# Side-chain replacements in a minibinder against a PRD domain-containing protein

A methionine on one helix of the target lies beneath side chains from two helices of the starting binder. The target is a PRD domain-containing protein from Pasteurellaceae, possibly a single domain of it, and the binder is a 75-residue minibinder. All structures and outcomes here are computed: binding effects are predictions from modelled interfaces, not measurements.

Target sequence: MQRFEILYQAKMIDKPVLHLISQLRQQLLQSGIDCKMSQVEMLLTHLAMALMRIRQNNIETVGLDAQSMQEIQSSEVYPQLLAYHHNMLALIQAEFPDLVIPESENSYLIANWYSLSLIRADCFKPIVLS

Starting binder: SSRKRELARKIRERLRKIGQEGGPSRSTAFLFRYFLENASEEQLEKLLEALEKAKNIFEADEAVARALDEFERSQ

This is the structural model for those sequences.
């Protein structure tokens, strides 16, 4: 948590974002994803800063490039990736009920889940029941 | 130092070439600037090496994630 305390003290993020980050960490832990992994910290950093950009009306106007999006959408992990993404969107809506996430920013948030899936694909593939 | 500044310049140029400039890079800009200014030459060389092997924006993000984490742990 040292990274996010530094960002908070530097006024790069605020307490509502810290609270949201804490809730998402708890969900990831419940899903078996170790929140001390470098890529998890990066995903949380990207989320925190994206939320601040959106709330400050300083969004990325150009989303993820088509080639990268095609790679993500054609991945076998895409259905479970979207499930994680949608759960995160629910936490965002609970914390910021009136916030609208532009598609350009949404594409980068999806990409962050994909980056995590490249390291922990086991957490993003359907469980085969027998 | 002159060597560290050259490494930082090469790292930024490689990230731009991969397409990490823009939205995702703005998310890490504050932390990454601190890293580039304060990390050892060895840490900078390690990151540059990883970025030279990175094939796409996802592998680049992973390389940066590892570098930031290792740097923070070394502080």
């Amino acid at each position: 948590m040292q990274r996010f305390e530094i960002l908070y003290q530097a006024k790069m993020i605020d307490k509502p974002v810290l609270h949201l980050i804490s809730q998402l960490r708890q969900q990831l832990l419940q899903s078996g994803i170790d929140c001390k992994m470098s890529q998890v910290e990066m995903l949380l950093t990207h989320l925190a800063m994206a939320l601040m950009r959106i709330r400050q009306n300083n969004i990325e106007t150009v989303g993820l490039d088509a080639q990268s999006m095609q790679e993500i959408q054609s991945s076998e992990v895409y259905p479970q990736l979207l499930a994680y993404h949608h759960n995160m969107l629910a936490l965002i809506q609970a914390e910021f009920p009136d916030l609208v996430i532009p598609e350009s920013e949404n594409s980068y948030l999806i990409a962050n889940w994909y980056s995590l899936s490249l390291i922990r694909a086991d957490c993003f593939k359907p469980i085969v029941l027998s | 130092s002159s060597r560290k500044r050259e490494l930082a310049r090469k790292i930024r140029e490689r990230l731009r070439k991969i397409g990490q400039e823009g939205g995702p890079s703005r998310s890490t800009a504050f932390l990454f600037r601190y890293f580039l200014e304060n990390a050892s030459e060895e840490q900078l060389e390690k990151l540059l090496e990883a970025l030279e092997k990175a094939k796409n924006i996802f592998e680049a993000d992973e390389a940066v994630a590892r570098a930031l984490d290792e740097f923070e742990r070394s502080q």

The binder meets the target through helices 2 and 4. Each variant is built on, and compared with, the working design, meaning the most favorable design up to that point.

## 1. A65V

Binder A65, in helix 4, rests against target S38, Q39 and M42. With valine here, predicted binding is far weaker. No reliable bound arrangement emerges, so new contacts cannot be described. The space probably suits a methyl group better than a branched side chain. Alanine stays.

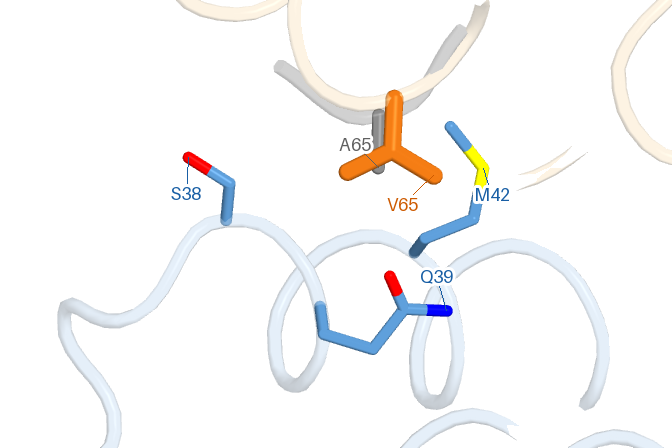
A65V beside target S38, Q39 and M42, with the old side chain in gray, the new one in orange and target residues in blue. The close-ups each come from a single predicted structure, whose polar contacts are dashed; the description keeps to bonds found in a majority of the models.

## 2. P24M and D61N

Binder P24, in helix 2, touches target Y108, while D61, in helix 4, hydrogen-bonds to target Q39 and H46. The double replacement comes out ahead in the prediction and becomes the working design.

M24 reaches target H46 as well as Y108. N61 keeps the bond to H46 and exchanges Q39 for target N112 and S115, while binder R26 loses its packing against target E60. Methionine may cover the aromatic rings better, and a neutral amide can both donate and accept hydrogen bonds, but the contributions cannot be separated.

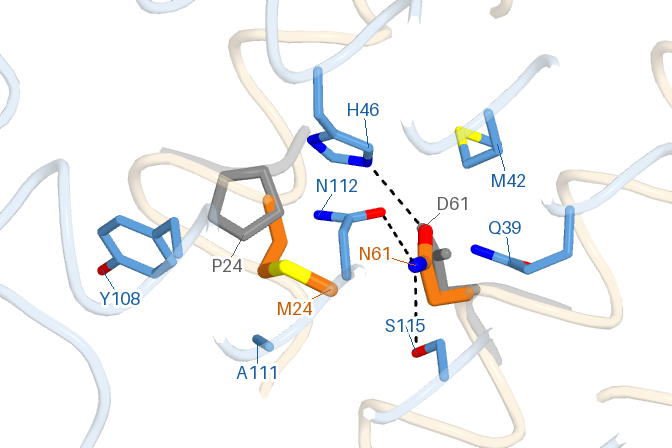
P24M and D61N among target Q39, M42, H46, Y108, N112 and S115.

## 3. L68I

Binder L68, in helix 4, only grazes target R3 and M42. On replacement with isoleucine, the modelled interface deteriorates. I68 makes the same faint contacts, but binder N61 loses its bonds to target H46 and N112, and binder V64 leaves M42. Branching close to the backbone may disturb how the helix sits. Leucine is retained.

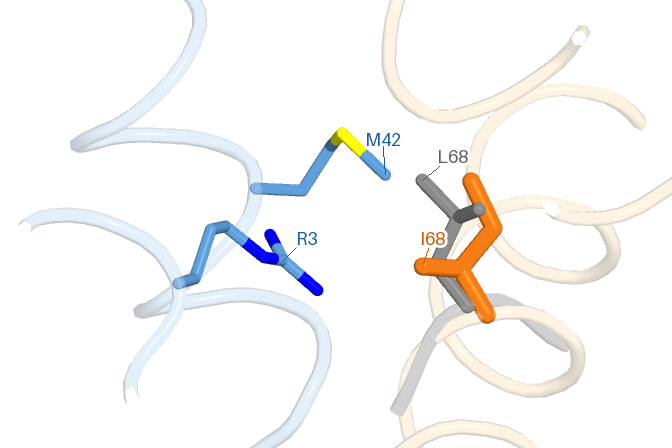
L68I near target R3 and M42.

## 4. E62Q and E72N

Both replacements remove a charge from helix 4. Binder E62 lies against target I119, and E72 lies along target R3, forming a salt bridge. This variant falls far behind in the prediction and is discarded. The model cannot place the binder with confidence. Loss of the salt bridge is a plausible cause, although the pair does not isolate it.

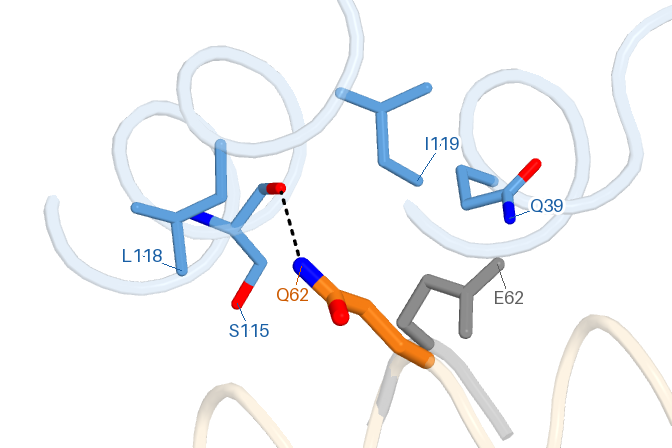
E62Q, one of the two replacements, with target Q39, S115, L118 and I119.

## 5. E72V

Here binder E72, the partner of target R3, is replaced alone. Valine is predicted to diminish binding greatly, and again no dependable complex is obtained. Like asparagine, valine is shorter than glutamate and uncharged, so both variants suggest that R3 needs an acidic partner with enough reach. E72 remains.

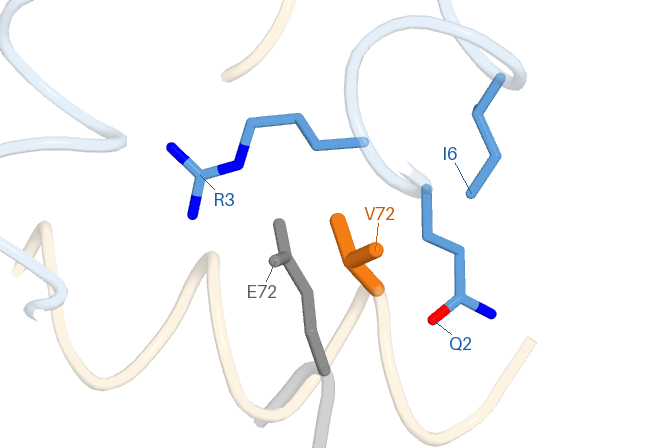
E72V beside target Q2, R3 and I6.

## 6. E62M

Binder E62, which contacts target I119, becomes the nonpolar methionine. Predicted binding is weaker, and the replacement is dropped. M62 touches target L118 as well as I119, and binder R26 regains its packing with target E60. These gains do not explain the result, but they show that added hydrophobic contact need not help.

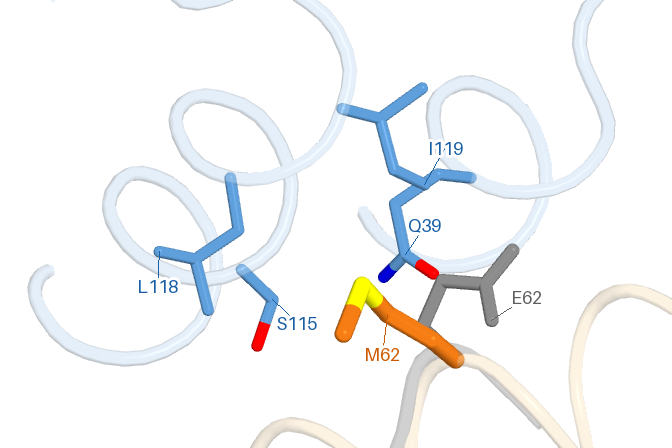
E62M with target Q39, S115, L118 and I119.

## 7. L31W

Binder L31, in helix 2, nestles against target R3 and L7. With tryptophan, the modelled interface deteriorates sharply. W31 keeps R3 but meets target I6 in place of L7. Binder S27 loses target M49, and N61 loses its bonds to target H46 and N112. The large ring probably fits poorly and displaces contacts on both helices, so leucine is kept.

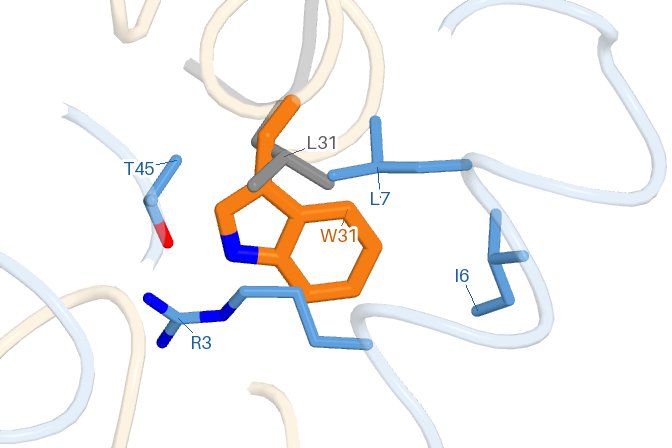
L31W against target R3, I6, L7 and T45.

## 8. T28I

Binder T28, in helix 2, sits against target M42. Isoleucine is predicted to boost binding and joins the working design. I28 contacts the same methionine, and the gain comes despite the loss of the bond from binder N61 to target H46. Exchanging a hydroxyl for a larger hydrocarbon group likely gives M42 a better-matched, nonpolar neighbor.

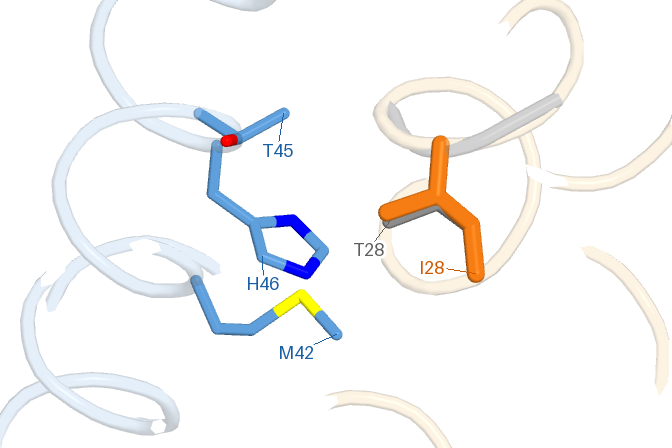
T28I with target M42, T45 and H46.

## 9. E62N

Binder E62, still resting on target I119, is replaced by the shorter, neutral asparagine. The modelled interface improves, and N62 is carried forward.

N62 leaves I119, settles against target Q39 and S115, and hydrogen-bonds to the S115 backbone. Nearby, binder F58 gives up target L118 but gains L64 and S115, including a hydrogen bond from its own backbone to S115. A short polar group seems to let helix 4 seat more closely here, which would also fit the poorer result with methionine.

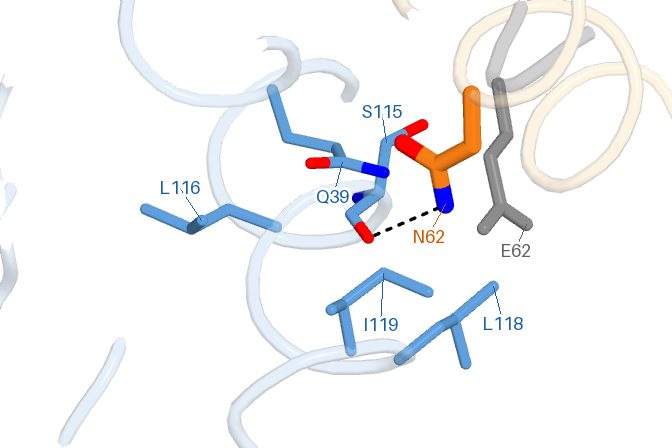
E62N among target Q39, S115, L116, L118 and I119.

## 10. S27D

Binder S27, in helix 2, hydrogen-bonds to target H46 and R53 and touches H46 and M49. The aspartate variant comes out behind in the prediction, so serine stays.

D27 keeps the H46 and M49 contacts and forms a salt bridge with R53. Binder R26 trades a bond to the target I59 backbone for one to N58, and F58 loses target L64. The salt bridge may not repay the cost of stripping water from a carboxylate beside M49.

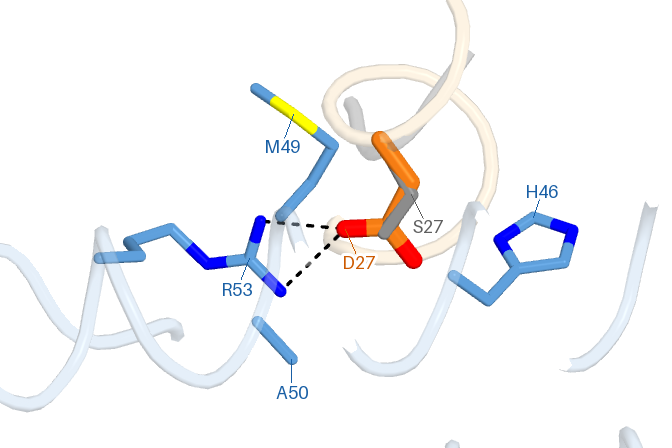
S27D with target H46, M49, A50 and R53.

## 11. R66H

Binder R66, in helix 4, brushes target S38, Q39 and I119. With histidine, predicted binding is essentially unchanged. H66 retains only a faint contact with S38, suggesting that this peripheral position contributes little. The working design keeps arginine.

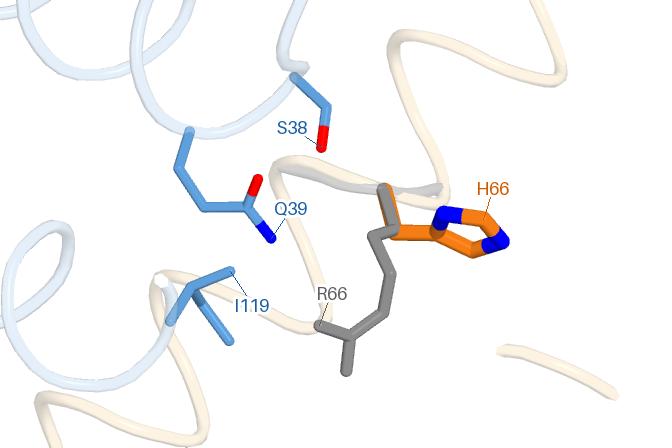
R66H near target S38, Q39 and I119.

## 12. G22Q and A65K

Binder G22, in a loop, lightly contacts target E60 and Y108, while A65 now rests on target S38 and M42. Together the replacements are predicted to diminish binding greatly, and neither is kept.

Q22 finds no lasting partner. K65 keeps M42 and hydrogen-bonds to target N112 but loses S38. Binder M24 loses target H46 as I28 gains it, and R26 exchanges its bonds to the target N58 and I59 backbone for another bond to N58. Crowding at position 65 would agree with the valine result, though losing the flexible glycine may also matter.

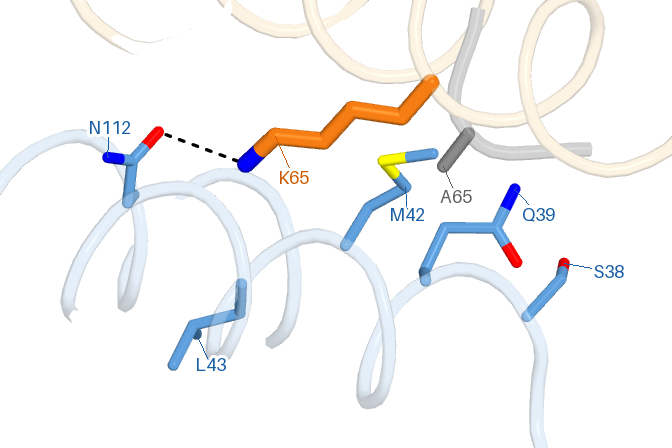
A65K, one of the two replacements, with target S38, Q39, M42, L43 and N112.

## 13. D69E

Binder D69, in helix 4, lies against target S38. Lengthening it to glutamate leaves the variant about level in the prediction. E69 keeps both the charge and the S38 contact, and binder I28 gains target H46. Either acid appears to fit, and aspartate is retained.

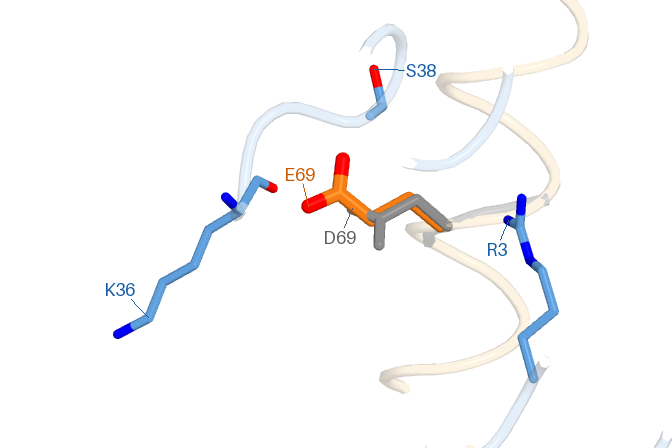
D69E with target R3, K36 and S38.

## 14. R26K

Binder R26, in helix 2, forms a salt bridge with target E60 and hydrogen-bonds to the backbone of N58 and I59. It also presses against the like-charged target R53. With lysine, the modelled interface neither improves nor deteriorates appreciably.

K26 keeps only the packing and salt bridge with E60. Relief from repulsion by R53 may offset the lost hydrogen bonds, or those bonds may add little. Arginine stays.

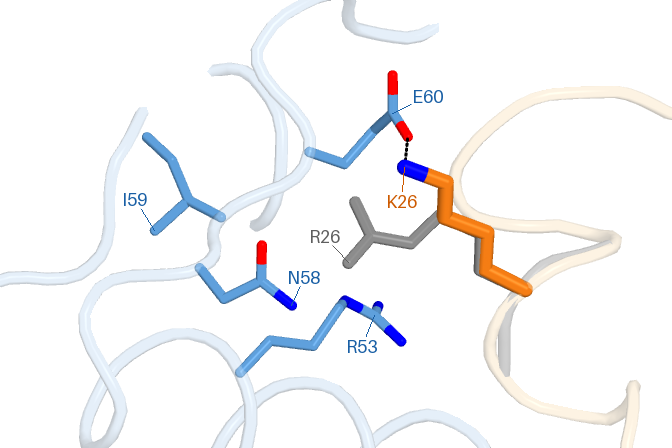
R26K beside target R53, N58, I59 and E60.

## 15. S27R and F58Y

Binder S27 sits by target H46, M49 and R53. Binder F58, in helix 4, fills a pocket lined by target L64, S68, E71, I72, A111, Y114 and S115. Predicted binding is much weaker for the pair, which is set aside.

R27 leaves H46 and M49 for target R53, E60 and Y108, bonding to R53 through its backbone but bringing like charges together. Binder R26 loses its contact with R53 and its bond to the N58 backbone. Y58 touches only target Y114 and L118, as though its hydroxyl keeps it out of the pocket. Either replacement could account for the decline.

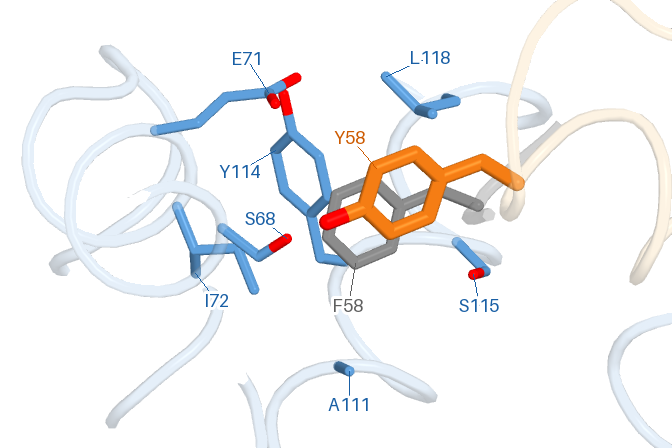
F58Y, one of the two replacements, with target S68, E71, I72, A111, Y114, S115 and L118.

## 16. M24F and F58D

Binder M24 covers target H46 and Y108, and F58 occupies the pocket around target I72 and Y114. This variant comes out far behind in the prediction and is not adopted.

The binder moves to a different position, where neither F24 nor D58 holds a consistent target contact. Binder N61 loses target N112 and S115, N62 loses Q39, and E72 approaches the like-charged target E41. A carboxylate is probably a poor occupant of a partly nonpolar pocket, but the rigid ring at position 24 may share responsibility.

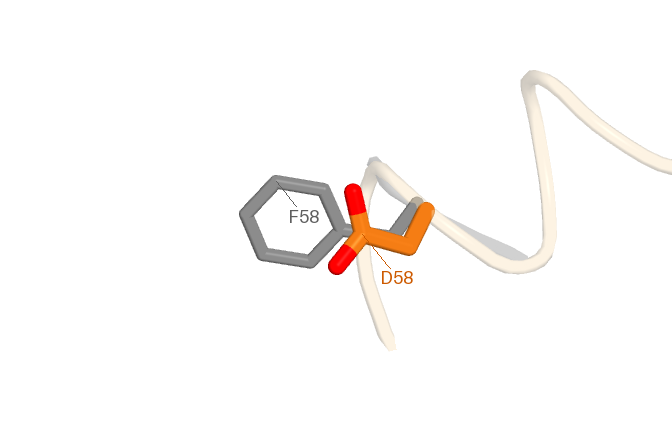
F58D, with the old binder laid onto the new pose and no target residue close enough to be drawn.

## The final design

Variant 9 is the best overall, carrying P24M, T28I, D61N and E62N. Its predicted binding is far stronger than that of the starting binder, and its interface is modelled with confidence.

Final binder: SSRKRELARKIRERLRKIGQEGGMSRSIAFLFRYFLENASEEQLEKLLEALEKAKNIFEANNAVARALDEFERSQ

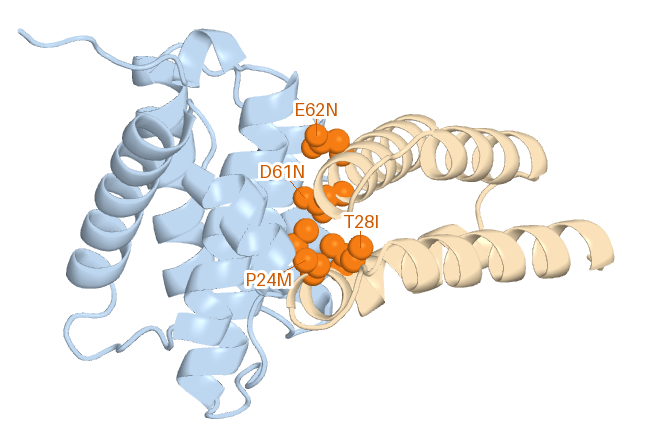
The final complex, with the target in pale blue, the binder in pale orange and side chains that differ from the start as orange spheres.

## What the predictions favor at this site

On binder helix 2, the predictions favor isoleucine at 28 against target M42, leucine at 31 against R3 and L7, and a small, neutral serine at 27 beside H46, M49 and R53. Methionine at 24 covers target H46 and Y108, though its support comes from a joint replacement with N61. Either arginine or lysine at 26 can pair with target E60. Binder F30, against target A10 and M12, is untested.

On helix 4, they favor asparagines at 61 and 62 near target N112 and S115, alanine at 65 against S38 and M42, leucine at 68, and glutamate at 72 opposite R3. Phenylalanine at 58 appears to anchor the pocket by target I72 and Y114, although it is never replaced alone. Positions 66 and 69 tolerate the substitutions tried.

The predictions argue against extra bulk at 31 or 65, charge at 27, methionine at 62, isoleucine at 68 and loss of the acid at 72, and less certainly against polar groups at 58. A new salt bridge or hydrophobic contact does not by itself ensure stronger predicted binding.